Biochemist: The target is a DUF1330 domain-containing protein from Chloroflexota: MEIFSLLFRHELDYTMSKYHYPKGDKGLSTYMIGEVNVNEPEKYKNYITEVPKISAKFGAKYLVRGGDITIHEGSWKPRRVVVIEFPNRKAAMDFYNGSEYAPWKKIRGKYTDSKIIFVDGV

The starting nanobody is: QVQLQESGGGLVQAGGSLRLSCATSTHISRFAFMAWFRQAPGKEREFVAVLIVDYGVSDYANSVKNRFTISRDNAKNTVYLQMNSLKPEDTAVYYCAALSQSFDPHSPESYDNWGQGTQVTVSS

A model of the two together, with the target as the first chain:
């Protein structure tokens, strides 16, 4: 465990911290909740395969991916719902508003009808 | 504990065809991706094909495009790899893999669920 080994560890930690998104002091996650209806699956497939390479860097985890929906009351009738957990709001916003996602956000807008919100958990 | 079991491997002459099967212990719809990877002796495991389960669309490595086709039978909880126009370079152990999260489907490191593999040998 020489000085060089410590310096190398410090350099590696800095690189890894570029995408460091700990939970906040209260442990609050932020959830991206979307109604996403894909109109042209073949034209959208690169979004589906490439966006995970980006979102994973921000700690994204799917909690709901188009599971069965039971509509019990009200006028909201979604066809497909997605819920993505981020470790905190900064992670969610850095992903959504970041330069890496920007071209893919445009592609999602073109080939889907989507409604997206971000909400903090407890 | 998802279990994946490959079958259908074997020895085939160059130019021939083979169909691999991957039976799963659960309904395919629980996965975001189902994929085939392969590993030749002395080489790293490499991406072959992926099925994007929710939409039934597929993606392929350039080396197998237009020769291989990934498909499924939901009633049998089985994914297939139809391999046509086989070349000696296709010789490898073929692995089935499943991924529930939306992680990079082309990276073997994304997958937690793997079969034991089935050998495909293409003779010249």
């Amino acid at each position: 465990m020489e000085i060089f080994s410590l310096l190398f560890r410090h350099e590696l930690d800095y690189t890894m911290s570029k995408y460091h998104y700990p939970k906040g002091d209260k442990g609050l996650s932020t959830y991206m909740i979307g109604e996403v209806n894909v109109n042209e699956p073949e034209k959208y497939k690169n979004y589906i395969t490439e966006v995970p390479k980006i979102s994973a860097k921000f700690g994204a985890k799917y909690l709901v991916r188009g599971g069965d929906i039971t509509i019990h009351e009200g006028s909201w009738k979604p066809r497909r719902v997605v819920v993505i957990e981020f470790p905190n709001r900064k992670a969610a916003m850095d992903f959504y508003n970041g330069s890496e996602y920007a071209p893919w956000k445009k592609i999602r807008g073109k080939y889907t009808d989507s409604k997206i919100i971000f909400v903090d958990g407890v | 504990q998802v279990q994946l079991q490959e079958s259908g491997g074997g020895l085939v002459q160059a130019g021939g065809s083979l169909r691999l099967s991957c039976a799963t212990s659960t309904h395919i719809s629980r996965f975001a991706f189902m994929a085939w990877f392969r590993q030749a002796p002395g080489k790293e495991r490499e991406f072959v094909a992926v099925l994007i389960v929710d939409y039934g669309v597929s993606d392929y490595a350039n080396s197998v495009k237009n020769r291989f086709t990934i498909s499924r039978d939901n009633a049998k909880n089985t994914v297939y790899l139809q391999m046509n126009s086989l070349k000696p370079e296709d010789t490898a152990v073929y692995y089935c893999a499943a991924l529930s999260q939306s992680f990079d489907p082309h990276s073997p490191e994304s997958y937690d669920n793997w079969g034991q593999g089935t050998q495909v040998t293409v003779s010249s």

How does it sit?

Structural biologist: All structures and outcomes here are computed, not measured. Numbering runs sequentially along each chain. CDR1's backbone hydrogen-bonds to target Arg65. In CDR2, Asp54 pairs with target Arg65 and Arg80, while Ile52, Tyr55 and Val57 cover a helical stretch from target Pro41 to Thr49. CDR3 reaches target Pro52, Lys53 and Tyr62.

Biochemist: Does F31E+I52A+S102K favour binding?

Structural biologist: It is predicted to disfavour it strongly, leaving no reliable pose. Alanine likely sacrifices Ile52's packing against target Lys45, Ile48 and Thr49, and Lys102 would bring positive charge near target Arg65.

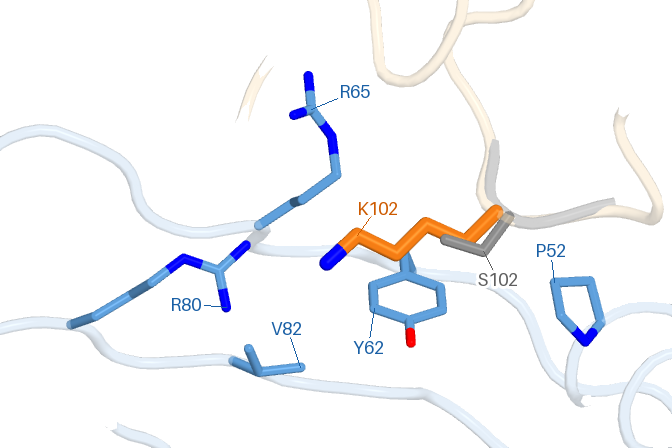
S102K overlaid on the parent's pose near target Pro52, Tyr62 and Arg65, with old side chains gray, new ones orange and target residues blue. In every panel, a dashed line is a polar contact in that particular model; the description keeps to bonds found in a majority of the models.

Biochemist: Does V57K+D104E+P105N impair binding?

Structural biologist: Yes, severely, in the prediction, and no clear pose emerges. Val57 lies against target Pro41, Glu42 and Lys45, Asp104 against target Lys53, and Pro105 against target Thr49. Any of these fits could be spoiled.

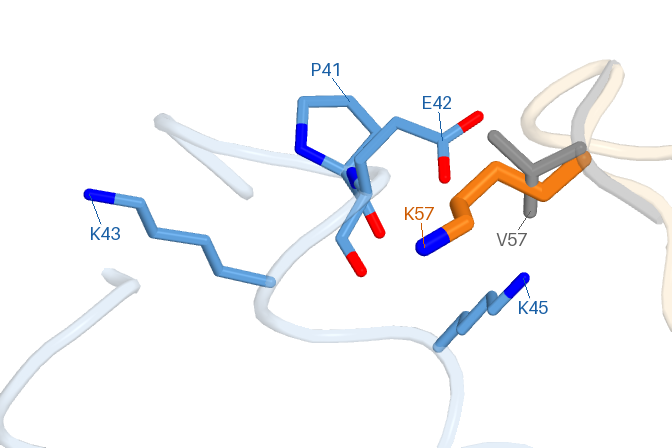
V57K overlaid on the parent's pose near target Pro41, Glu42 and Lys45.

Biochemist: Would F31W+S100A+S102H hurt the grip?

Structural biologist: It should weaken it greatly. Phe31 binds target Arg65 through its backbone, Ser100 only grazes that arginine, and Ser102 meets target Pro52 and Tyr62. Without a dependable pose, the cause is unclear.

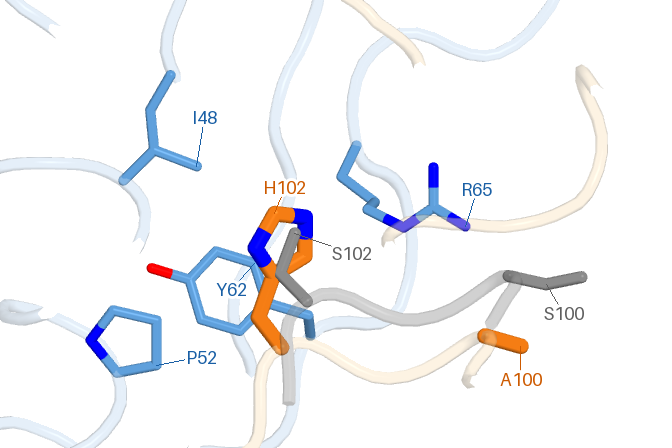
S102H and S100A near target Ile48, Pro52, Tyr62 and Arg65.

Biochemist: How does D54L+S58D rate for affinity?

Structural biologist: Strongly negative, most likely, with no convincing pose. Leucine cannot replace Asp54's salt bridges to target Arg65 and Arg80. Ser58 binds target Lys45 through its backbone, so aspartate's effect is harder to judge.

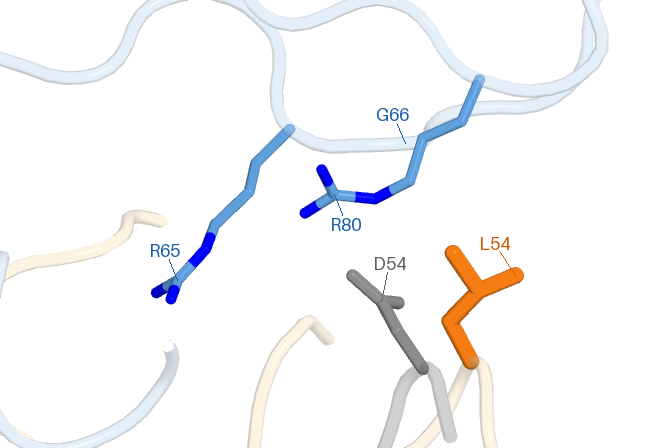
D54L near target Arg65, Gly66 and Arg80.

Biochemist: Is A32P+S102A favourable?

Structural biologist: It is predicted to be very unfavourable, and the pose is uncertain. Proline may distort CDR1 where Ala32 meets target Arg65, while alanine removes Ser102's hydroxyl beside target Tyr62.

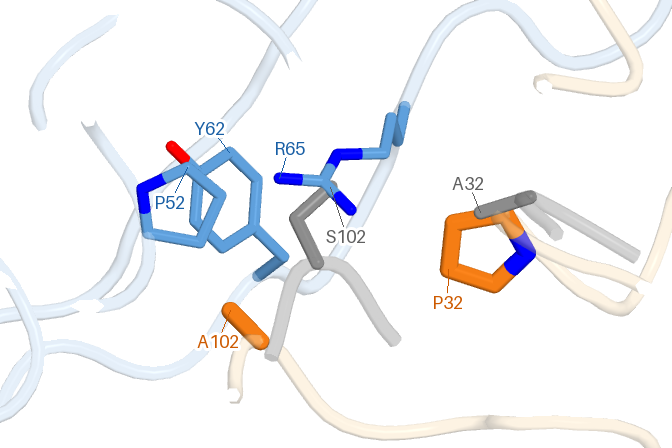
S102A and A32P near target Pro52, Tyr62 and Arg65.

Biochemist: Is binding impaired by S58G+S102Y?

Structural biologist: No, predicted binding improves, making this candidate the parent. Tyr102 keeps serine's contacts with target Pro52 and Tyr62 and adds Ile48 and Arg65, plausibly because its broad ring spans the helix and neighbouring strand. Gly58 retains the backbone bond to target Lys45.

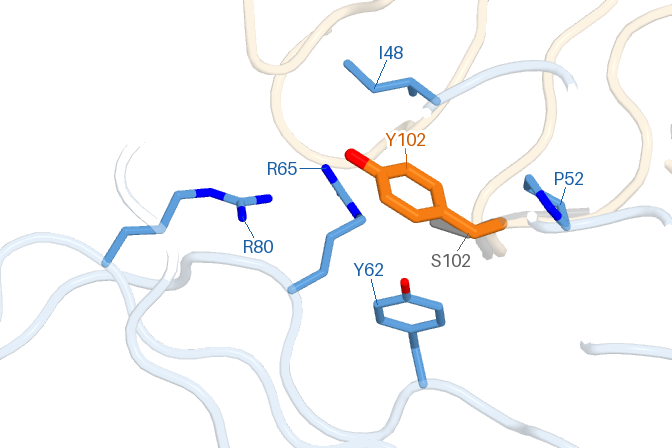
S102Y among target Ile48, Pro52, Tyr62 and Arg65.

Biochemist: Would F103L+E109D loosen the hold?

Structural biologist: No, binding should hold about steady, and the parent stays. Leucine, like Phe103, only brushes target Pro52. Asp109 gives up Glu109's contact with target Arg9, suggesting that contact matters little.

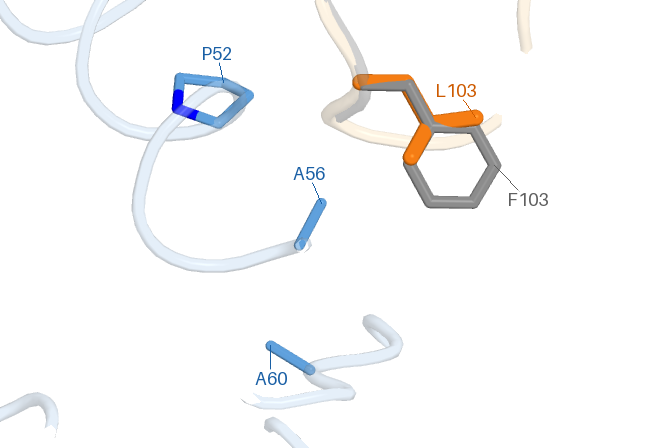
F103L near target Pro52, Ala56 and Ala60.

Biochemist: What is the affinity verdict on D54Y+Y55F+D104L?

Structural biologist: Very negative, by prediction. Tyr54 and Leu104 still touch the target, but the salt bridges to its Arg65, Arg80 and Lys53 disappear. Phe55 keeps its packing but loses the hydrogen bond to target Arg80, and several CDR1 contacts go. Packing seems a poor substitute for charge pairing here.

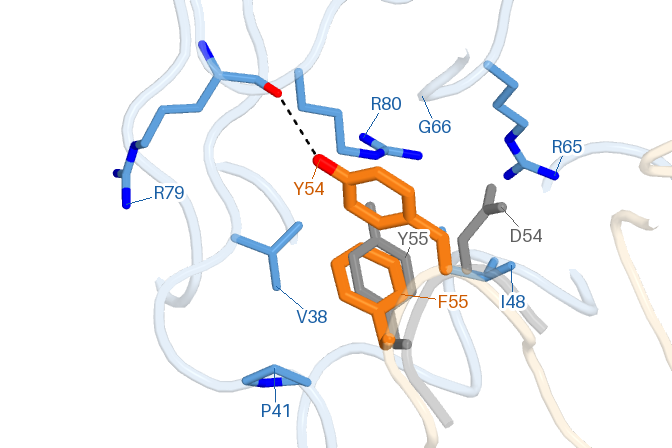
Y55F and D54Y near target Val38, Pro41, Ile48, Arg65 and Arg80.

Biochemist: Does F33R+V57E help or hinder binding?

Structural biologist: It hinders predicted binding greatly, leaving no trustworthy pose. Arginine replaces Phe33's nonpolar ring against target Ile48, and Glu57 may be repelled by target Glu42.

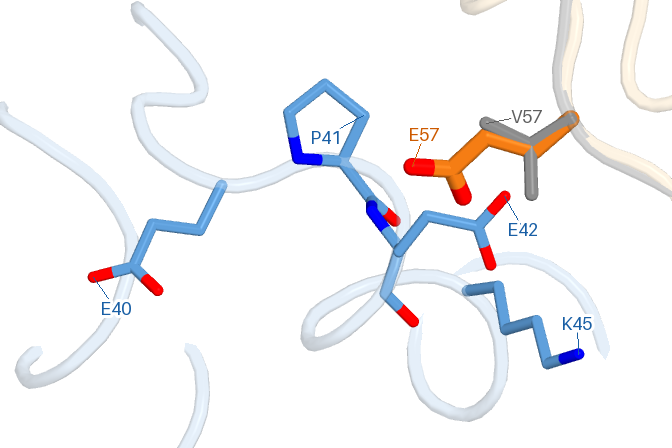
V57E overlaid on the parent's pose near target Pro41, Glu42 and Lys45.

Biochemist: Does F31D+I52W compromise binding?

Structural biologist: Yes, modelled binding falls sharply. Asp31 adds salt bridges to target Arg65 and Arg80, while Trp52 leaves target Thr49 and reaches Pro41 and Tyr44. The pose shifts, and binder Ser29, Ala32 and Asp54 lose contacts with target Arg65. Tryptophan may be too bulky here.

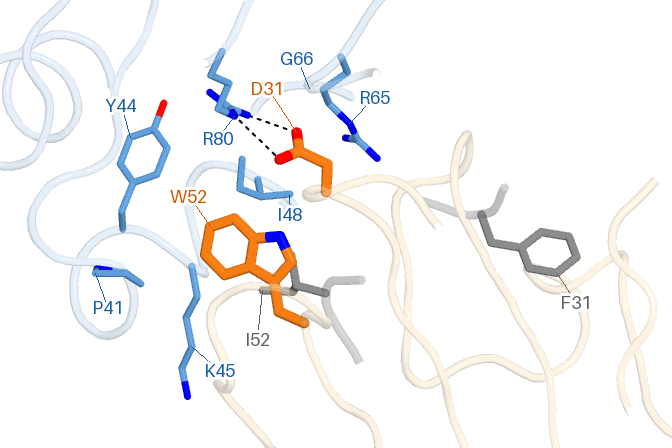
I52W and F31D near target Tyr44, Ile48, Arg65 and Arg80.

Biochemist: Would R30K+F33R weaken the grip?

Structural biologist: Yes, a large loss is expected, with no settled pose. Lysine preserves Arg30's charge, and that residue binds target Arg65 through its backbone. Suspicion falls on again replacing Phe33 beside target Ile48, though neither candidate isolates that mutation.

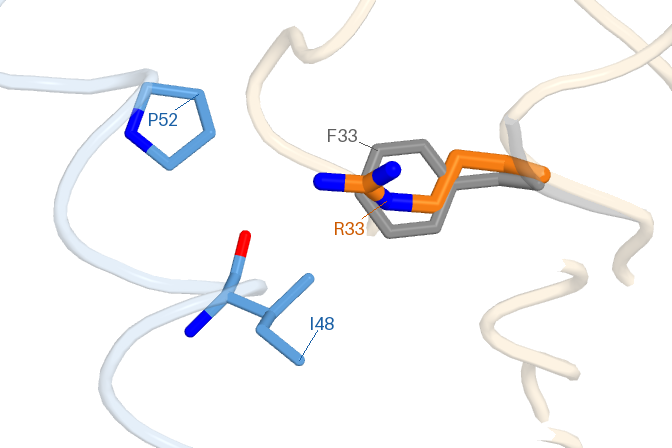
F33R overlaid on the parent's pose near target Ile48 and Pro52.

Biochemist: How would you rate D54E+V57L+S110T?

Structural biologist: Positive for affinity, most likely, and it becomes the parent. Glu54 keeps only the bridge to target Arg80, Leu57 keeps target Pro41 and Glu42 but leaves Lys45, and position 110 still makes no lasting contact. CDR1 also loses contacts with target Arg65, so the contacts don't explain the gain.

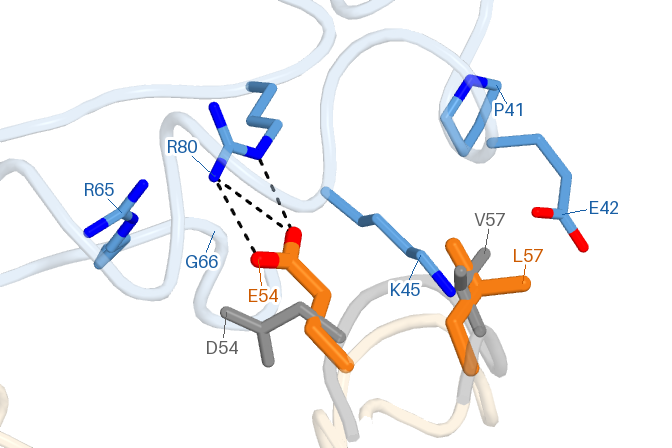
V57L and D54E near target Pro41, Glu42, Arg65 and Arg80.

Biochemist: Which way does L57V+G58S+F103G move binding?

Structural biologist: Far downward, in the prediction. Val57 regains target Lys45, Ser58 keeps the backbone bond to it, and Gly103 still skims target Pro52. The contacts offer no clear cause, though glycine might make CDR3 too flexible.

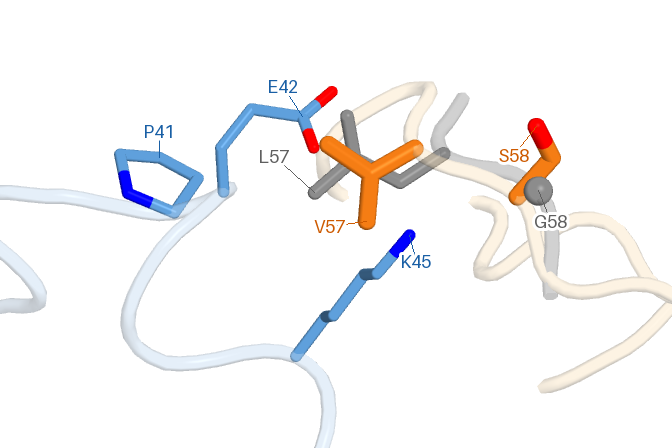
L57V and G58S near target Pro41, Glu42 and Lys45.

Biochemist: Does E54D+G58S+Y102P impair binding?

Structural biologist: Yes, predicted binding is weaker. Asp54 bridges both target Arg65 and Arg80, Ser58 keeps its bond, and CDR1's backbone bonds return. But Pro102 loses target Pro52, and binder Tyr55 loses target Pro41. That lost packing may outweigh the polar gains.

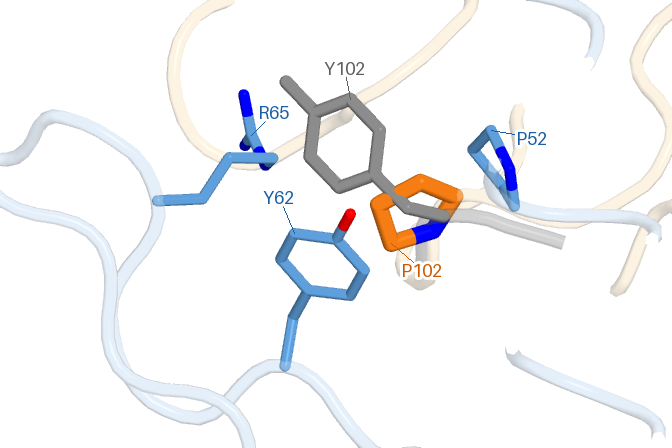
Y102P near target Pro52, Tyr62 and Arg65.

Biochemist: Would Y102V+D104M hurt the hold?

Structural biologist: Yes, it should weaken considerably. Val102 touches the same residues as tyrosine, with less surface. Met104 cannot form aspartate's salt bridge to target Lys53, and binder His106 also lets go of that lysine. A new bridge from binder Asp59 to target Lys45 apparently cannot compensate.

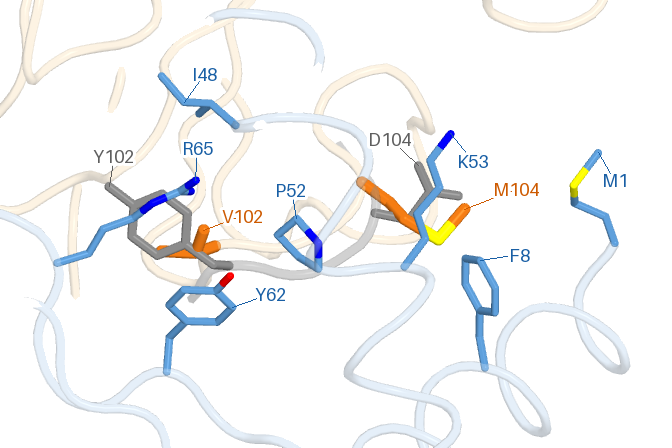
Y102V and D104M near target Pro52, Lys53, Tyr62 and Arg65.

Biochemist: And how does A32V+F103N rate?

Structural biologist: Positive for predicted affinity, so both mutations are kept. Val32 now grazes target Arg65, and Asn103, like phenylalanine, only brushes target Pro52. The benefit may be indirect: Glu54 adds a bridge to target Arg65, while Tyr102 packs against target Ile48 and hydrogen-bonds to its backbone.

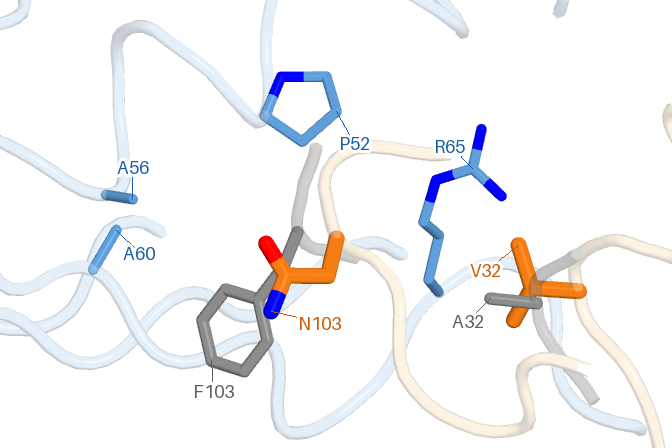
F103N and A32V near target Pro52, Ala56 and Arg65.

Biochemist: Which design is best overall?

Structural biologist: That candidate, carrying A32V+D54E+V57L+S58G+S102Y+F103N+S110T. It has a confidently modelled interface and is predicted to bind far better than the start.

Its sequence is: QVQLQESGGGLVQAGGSLRLSCATSTHISRFVFMAWFRQAPGKEREFVAVLIVEYGLGDYANSVKNRFTISRDNAKNTVYLQMNSLKPEDTAVYYCAALSQYNDPHSPETYDNWGQGTQVTVSS

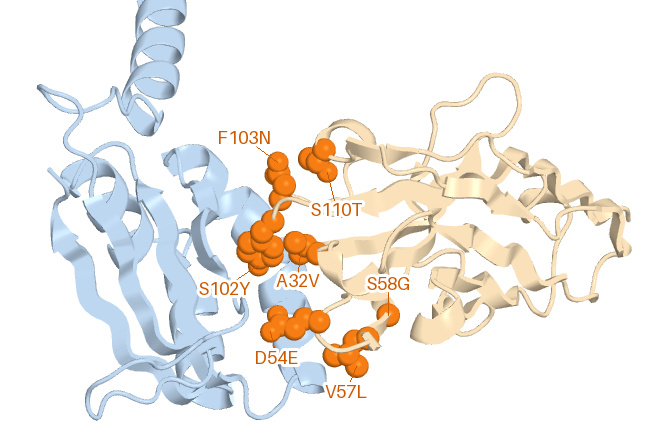
The final complex, with the target pale blue, the binder pale orange and side chains differing from the start as orange spheres.

Biochemist: What does this target want from a binder?

Structural biologist: The predictions favour nonpolar packing along its helix, flanked by acids. Binder Phe33, Ile52, Tyr55, Leu57 and Pro105 cover the surface around target Pro41, Ile48 and Thr49, with Tyr102 spanning target Ile48, Pro52, Tyr62 and Arg65. Glu54 pairs with target Arg65 and Arg80, and Asp104, supported by His106, with target Lys53. Position 58 binds target Lys45 through its backbone, so glycine suffices.

Since mutations always come in groups, individual preferences remain inferences. The predictions argue against removing the acids at binder positions 54 and 104, putting charge at 33 or 57, greatly resizing Ile52, or replacing Tyr102 with something smaller.